The binder covered a largely helical surface of a BadM/Rrf2 family transcriptional regulator from Candidatus Kryptonia. One face of a target helix, the target's N-terminus and a nearby loop offered hydrophobic side chains bordered by charged ones. The binder was a 63-residue minibinder with two helices and an N-terminal loop. All structures and all effects of sequence changes were inferred by computation, not measured.

Target sequence: MIISKTLDYAVRTLIYLGKQPEGKTIFMKEIAENQRIPLSYLAKVMRQLVKAGIVWSEFGPNGGYSLKKTPSQITLKQVYEAVEGEIKMIDCFDNPTYACVFTSCCGQADIWHEVEMKLVNILESITIQDIIARDCTYPTKLLKTKINKQEKKHANS

Starting binder: PDKSLKDMTKEENFELFLAMRAALRAARRRNAGRESAEQRERDDRIERDLDEILDIFRRNFLQ

Each step mutated the best design so far and was compared with it.

## Step 1: p.Asp49Trp

Asp49, in the binder's second helix, lay against the target's Ile122. With tryptophan there, the design was predicted to bind far worse and was dropped. No reliable pose emerged, so crowding by the large ring is only a possible explanation.

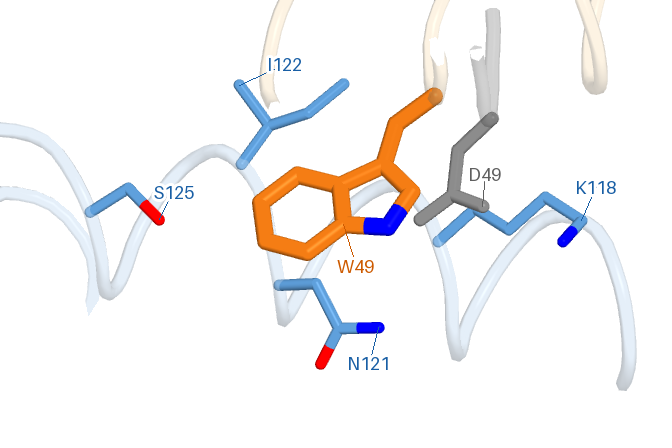
Close-up of p.Asp49Trp with target Lys118, Asn121, Ile122 and Ser125, showing the old side chain in gray, the new one in orange and target residues in blue. Here and below, any dashes link polar atoms that lie close in one sampled model; the text follows the consensus of the predictions, so the two can differ.

## Step 2: p.Asn60His

Near the end of the same helix, Asn60 touched target Ile111. Histidine was expected to enhance affinity and was carried forward. Its partner was still Ile111, so the contacts leave the gain unexplained, though a flat ring may cover an isoleucine better than an amide does.

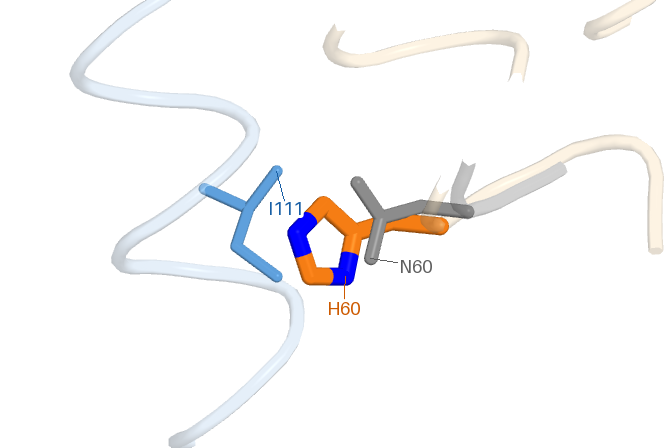
The p.Asn60His mutation beside target Ile111.

## Step 3: p.Ala27Leu

Ala27, in the binder's first helix, rested on target Tyr138. The leucine variant was a poorer predicted binder and was set aside. Leucine met target Arg134 instead, perhaps because it was too long to fit where the methyl group had.

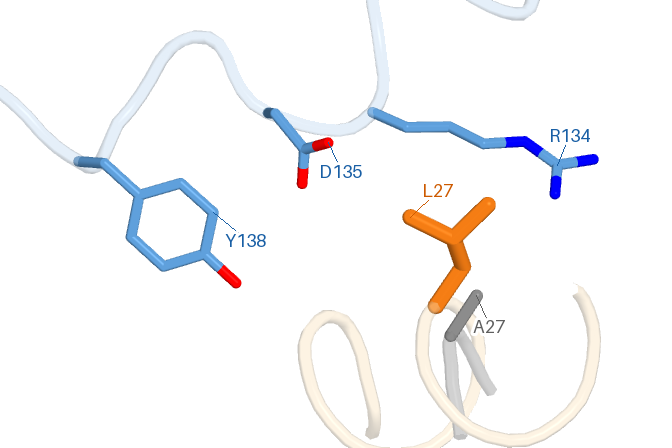
The p.Ala27Leu mutation with target Arg134, Asp135 and Tyr138.

## Step 4: p.Ile46Gln

Ile46, in the second helix, nestled against the target's Ile122 and Ile126. Glutamine was expected to reduce affinity sharply and was not kept. It still touched Ile126 and formed a hydrogen bond to target Ser125, but left Ile122. The new bond probably could not repay the loss of hydrophobic packing.

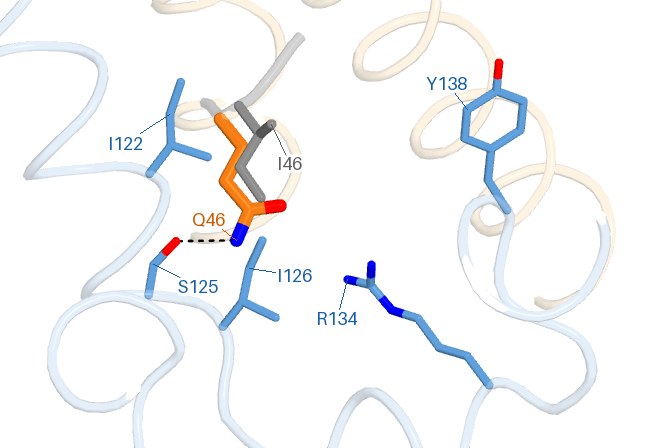
The p.Ile46Gln mutation among target Ile122, Ser125, Ile126, Arg134 and Tyr138.

## Step 5: p.Ala19Gly

In the best design so far, Ala19 of the first helix had no lasting contact with the target. The glycine variant was predicted to bind about as well and was not adopted. Glycine made no steady contact either, suggesting that the interface asked little of this position.

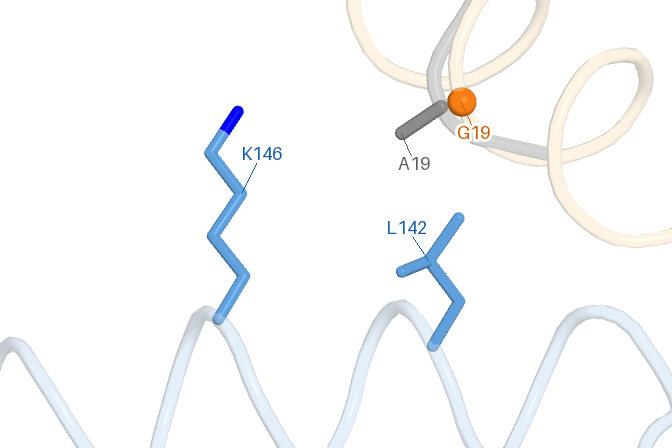
The p.Ala19Gly mutation with target Leu142 and Lys146.

## Step 6: p.Ala19Gly/p.Glu35Val/p.Arg42Lys

Neither Ala19 nor the loop residue Glu35 consistently touched the target. Arg42, in the second helix, lay on target Ser125 and formed a salt bridge with Asp130, while close to the target's similarly charged Arg134. The variant was expected to be a stronger binder, and all three mutations were retained.

Gly19 and Val35 made no steady contacts. Lys42 kept its predecessor's packing and salt bridge, added a hydrogen bond to the Ser125 backbone and no longer sat near Arg134. That is a plausible source of the gain, but only p.Ala19Gly had been tried alone, so the credit cannot be assigned.

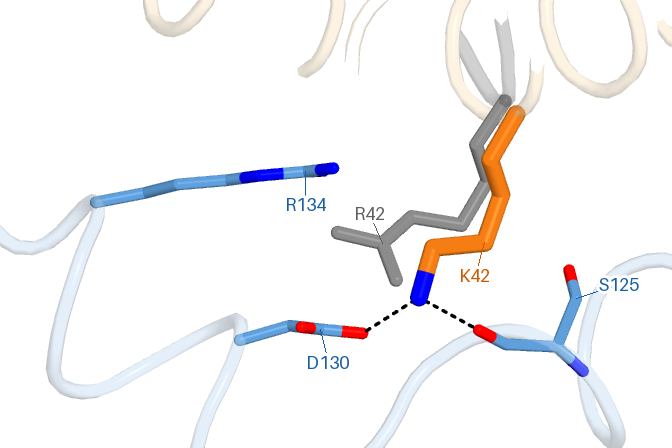
The p.Arg42Lys mutation with target Ser125, Asp130 and Arg134.

## Step 7: p.Ile56Lys

Ile56, in the second helix, pressed against target Glu114 and Val115. Lysine made for a much poorer predicted binder and was discarded. It kept those neighbors, reached target Ile111 and even formed a salt bridge with Glu114. The contacts do not account for the drop, although a flexible, charged chain may shield Val115 less well than a branched hydrocarbon.

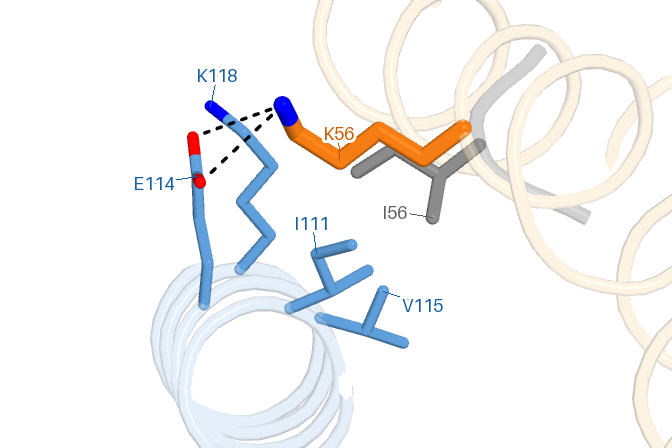
The p.Ile56Lys mutation with target Ile111, Glu114, Val115 and Lys118.

## Step 8: p.Ile53Tyr

One helical turn earlier, the binder's Ile53 sat on target Val115 and Lys118. The tyrosine variant was predicted to bind much worse and went no further. It could not be placed on the target with confidence; possibly a long ring with a polar tip did not fit between the helices.

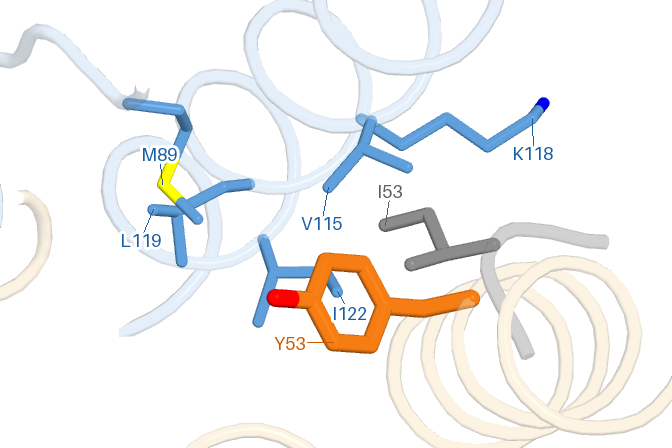
The p.Ile53Tyr mutation among target Met89, Val115, Lys118, Leu119 and Ile122.

## Step 9: p.Phe17Ala

From the first helix, Phe17 reached a hydrophobic cluster of target Met89, Val115 and Leu119. Alanine was expected to reduce affinity greatly, so phenylalanine stayed. The methyl group only grazed Leu119, and the binder shifted, making other contacts but losing the hydrogen bonds from its Asp2 to target Lys5 and Thr6. The ring probably both filled the cluster and fixed the binder's position.

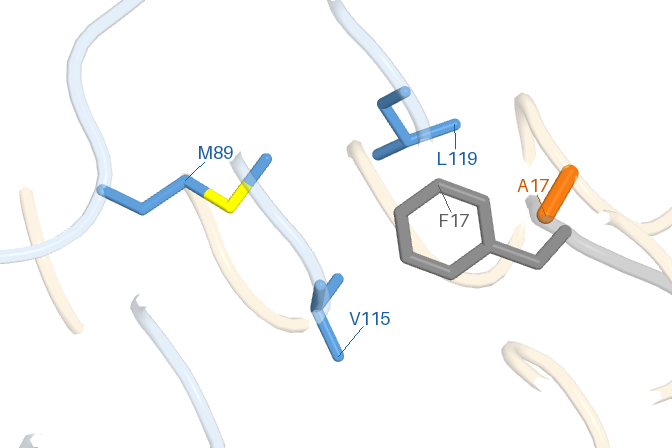
The p.Phe17Ala mutation facing target Met89, Val115 and Leu119.

## Step 10: p.Phe57Met

Phe57, in the second helix, leaned on target Trp112 and Val115. With methionine, the design was expected to be a far weaker binder and was rejected. Met57 touched Trp112 but missed Val115, and contacts with the target's N-terminus also thinned. Hydrophobicity alone seemed insufficient here without the breadth of a ring.

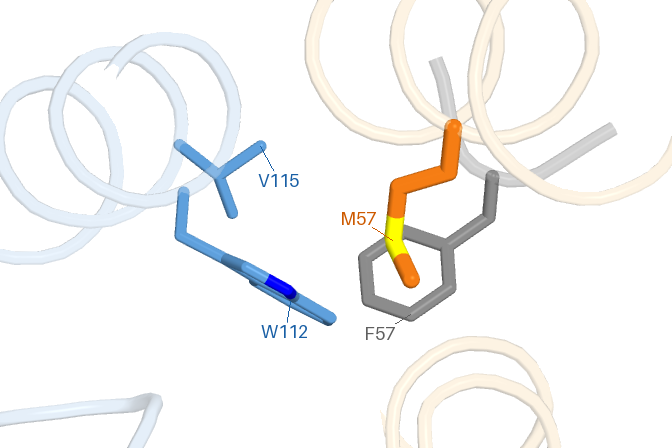
The p.Phe57Met mutation with target Trp112 and Val115.

## Step 11: p.Asp2Phe/p.Leu24Gln/p.Phe61Asn

Asp2, in the binder's N-terminal loop, hydrogen-bonded to the backbone of target Lys5 and Thr6 and to the Thr6 and Tyr41 side chains, though it lay near the negative Glu84. Leu24, in the first helix, brushed target Arg134, while Phe61, in the second, covered target Gln108, Ile111 and Trp112. Together the mutations were predicted to bind worse, and none was kept.

Phe2 lay against target Ile3, Ser4 and Lys5 without the hydrogen bonds, and neither Gln24 nor Asn61 held a contact. Aspartate suits the exposed backbone amides at the start of a helix, so its loss may have mattered, but this step could not separate the causes.

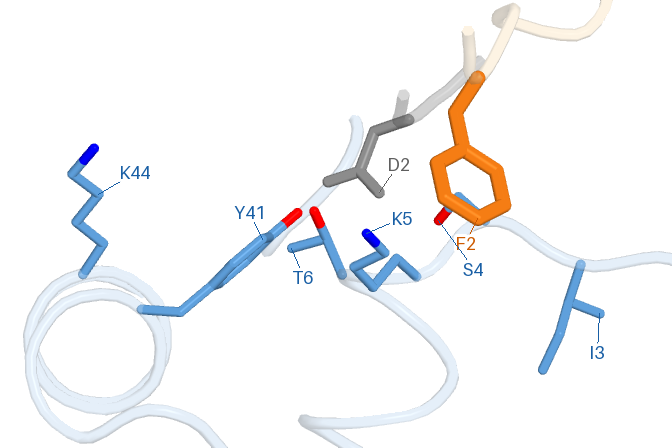
The p.Asp2Phe mutation with target Ile3, Ser4, Lys5, Thr6, Tyr41 and Lys44.

## Step 12: p.Asn13Lys

Asn13, in the first helix, touched target Met89. The lysine variant was a better predicted binder and became the best design so far. Lys13 retained that contact, hydrogen-bonded to the Met89 backbone and reached target Trp112. Its length probably let the hydrocarbon portion pack while the amine found a carbonyl.

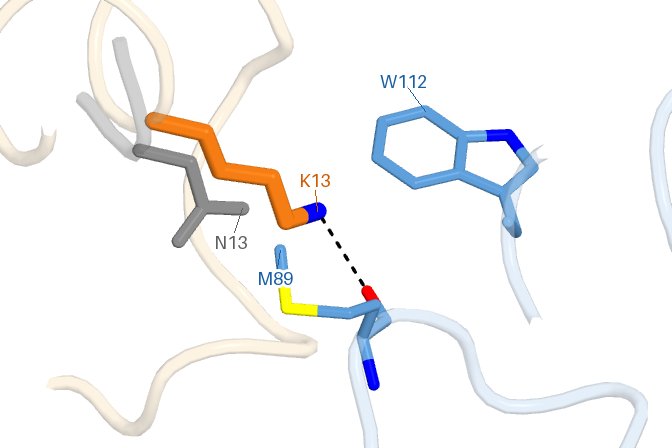
The p.Asn13Lys mutation with target Met89 and Trp112.

## Step 13: p.Glu52Gln

Glu52, in the second helix, lay against target Lys118 and formed a salt bridge with it. Glutamine left the expected affinity essentially unchanged, and glutamate stayed. Gln52 kept the packing and made a hydrogen bond to Lys118, which suggests that a neutral polar partner was enough.

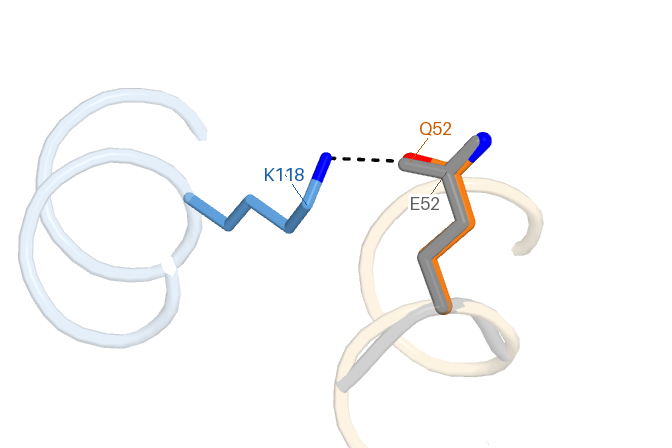
The p.Glu52Gln mutation beside target Lys118.

## Step 14: p.Glu15Ile

Glu15, in the first helix, touched the target's Met1. The isoleucine variant was predicted to bind neither better nor worse and was not taken up. Ile15 had no steady partner, so the contact with the tip of the target chain probably contributed little.

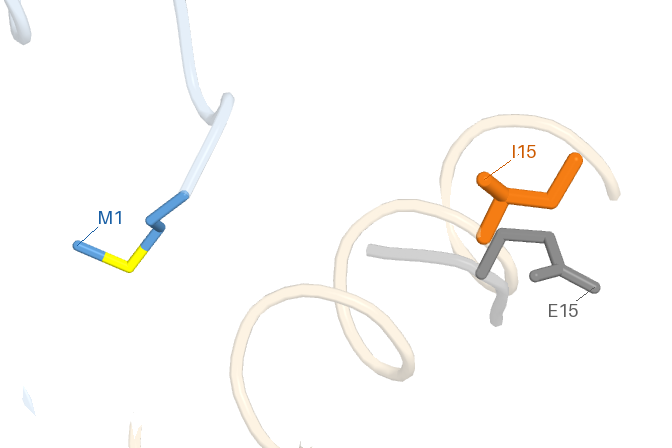
The p.Glu15Ile mutation with target Met1.

## Step 15: p.Leu24Gln/p.Asn31Phe/p.Phe61Gly

In the first helix, Leu24 now lay on target Tyr138 and Asn31 on target Arg134; in the second, Phe61 covered target Ile111 and Trp112. This combination was a comparable predicted binder and was not carried forward.

Gln24 only skimmed Arg134, and Phe31 rested on it. Gly61 lost its predecessor's contacts, but the binder's Leu62 moved onto Trp112, perhaps compensating. Tolerance of changes at positions 24 and 61 points toward Asp2 as the costly loss in step 11, although the substitutions and the parent design differed.

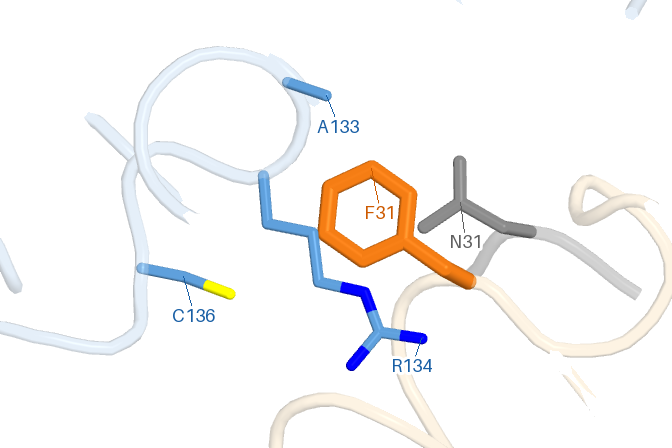
The p.Asn31Phe mutation with target Ala133, Arg134 and Cys136.

## Step 16: p.Leu5Asp/p.Ile46Leu/p.Phe57Tyr

The binder's loop residue Leu5 touched target Tyr80. Its Ile46 sat on target Ile122 and Ile126, and its Phe57 on target Trp112 and Val115. The triple mutant was expected to be a much weaker binder and was abandoned. With no trustworthy pose, the cause remained open: a new charge, altered branching and an added hydroxyl could each have disturbed a hydrophobic contact.

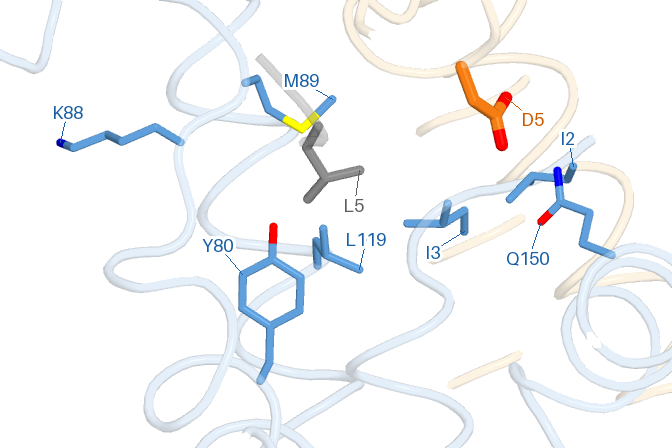
The p.Leu5Asp mutation, with the variant laid onto the earlier design's pose, among target Ile2, Ile3, Tyr80, Lys88, Met89, Leu119 and Gln150.

## Step 17: p.Leu5Pro

Here the binder's Leu5, still against target Tyr80, was changed alone. Proline was expected to reduce affinity and was not kept. It touched target Ile2 and Met89 instead of Tyr80, and the binder's Phe57 lost contact with target Val115. The short, rigid ring may have lacked leucine's reach or reshaped the loop.

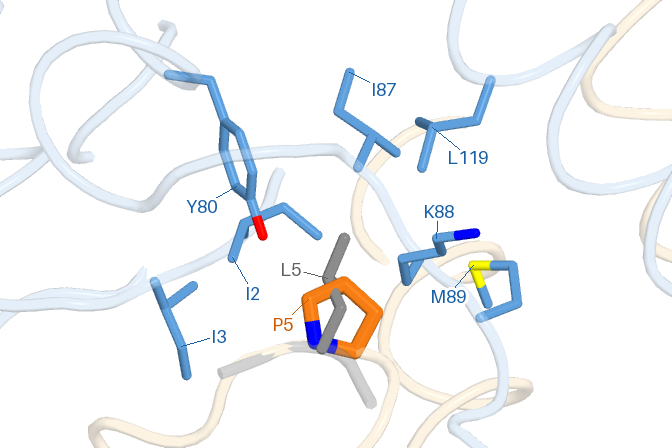
The p.Leu5Pro mutation among target Ile2, Ile3, Tyr80, Ile87, Lys88, Met89 and Leu119.

## What the predictions favored

The best design overall came from step 12 and carried p.Asn13Lys/p.Ala19Gly/p.Glu35Val/p.Arg42Lys/p.Asn60His. It was predicted to bind far better than the starting design, with a confidently modelled interface.

Final binder: PDKSLKDMTKEEKFELFLGMRAALRAARRRNAGRVSAEQREKDDRIERDLDEILDIFRRHFLQ

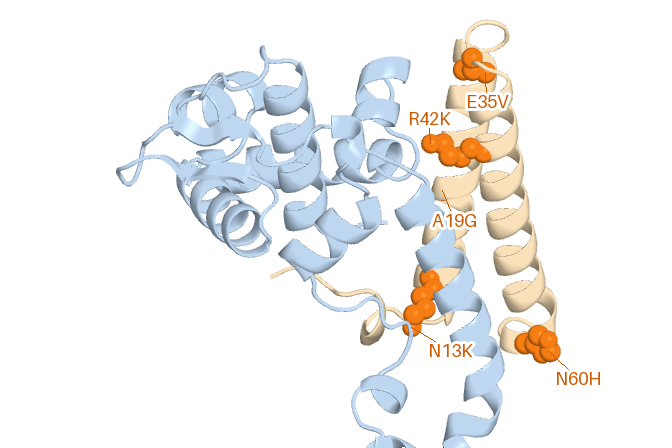
The whole final complex, with the target in pale blue, the binder in pale orange and side chains that differ from the start as orange spheres.

The predictions favored a closely fitted hydrophobic core over target Met89, Trp112, Val115, Leu119, Ile122 and Ile126. On the binder, that meant phenylalanine at positions 17 and 57 and isoleucine at 46, 53 and 56, with Leu5 reaching target Tyr80.

Around that core, they favored binder Lys13 at the backbone of target Met89 and binder His60 against target Ile111. Less directly, they supported binder Lys42 beside target Ser125 and Asp130, and binder Asp2 bonded to target Lys5, Thr6 and Tyr41. Binder positions 15, 19 and 52 tolerated the substitutions tried, as did 24, 31 and 61 when changed together.

The changes to avoid, by these predictions, were bulkier side chains at binder positions 27, 49 and 53, proline at 5, loss of the rings at 17 and 57, and polar or charged replacements at 46 and 56, even when these brought a new hydrogen bond or salt bridge.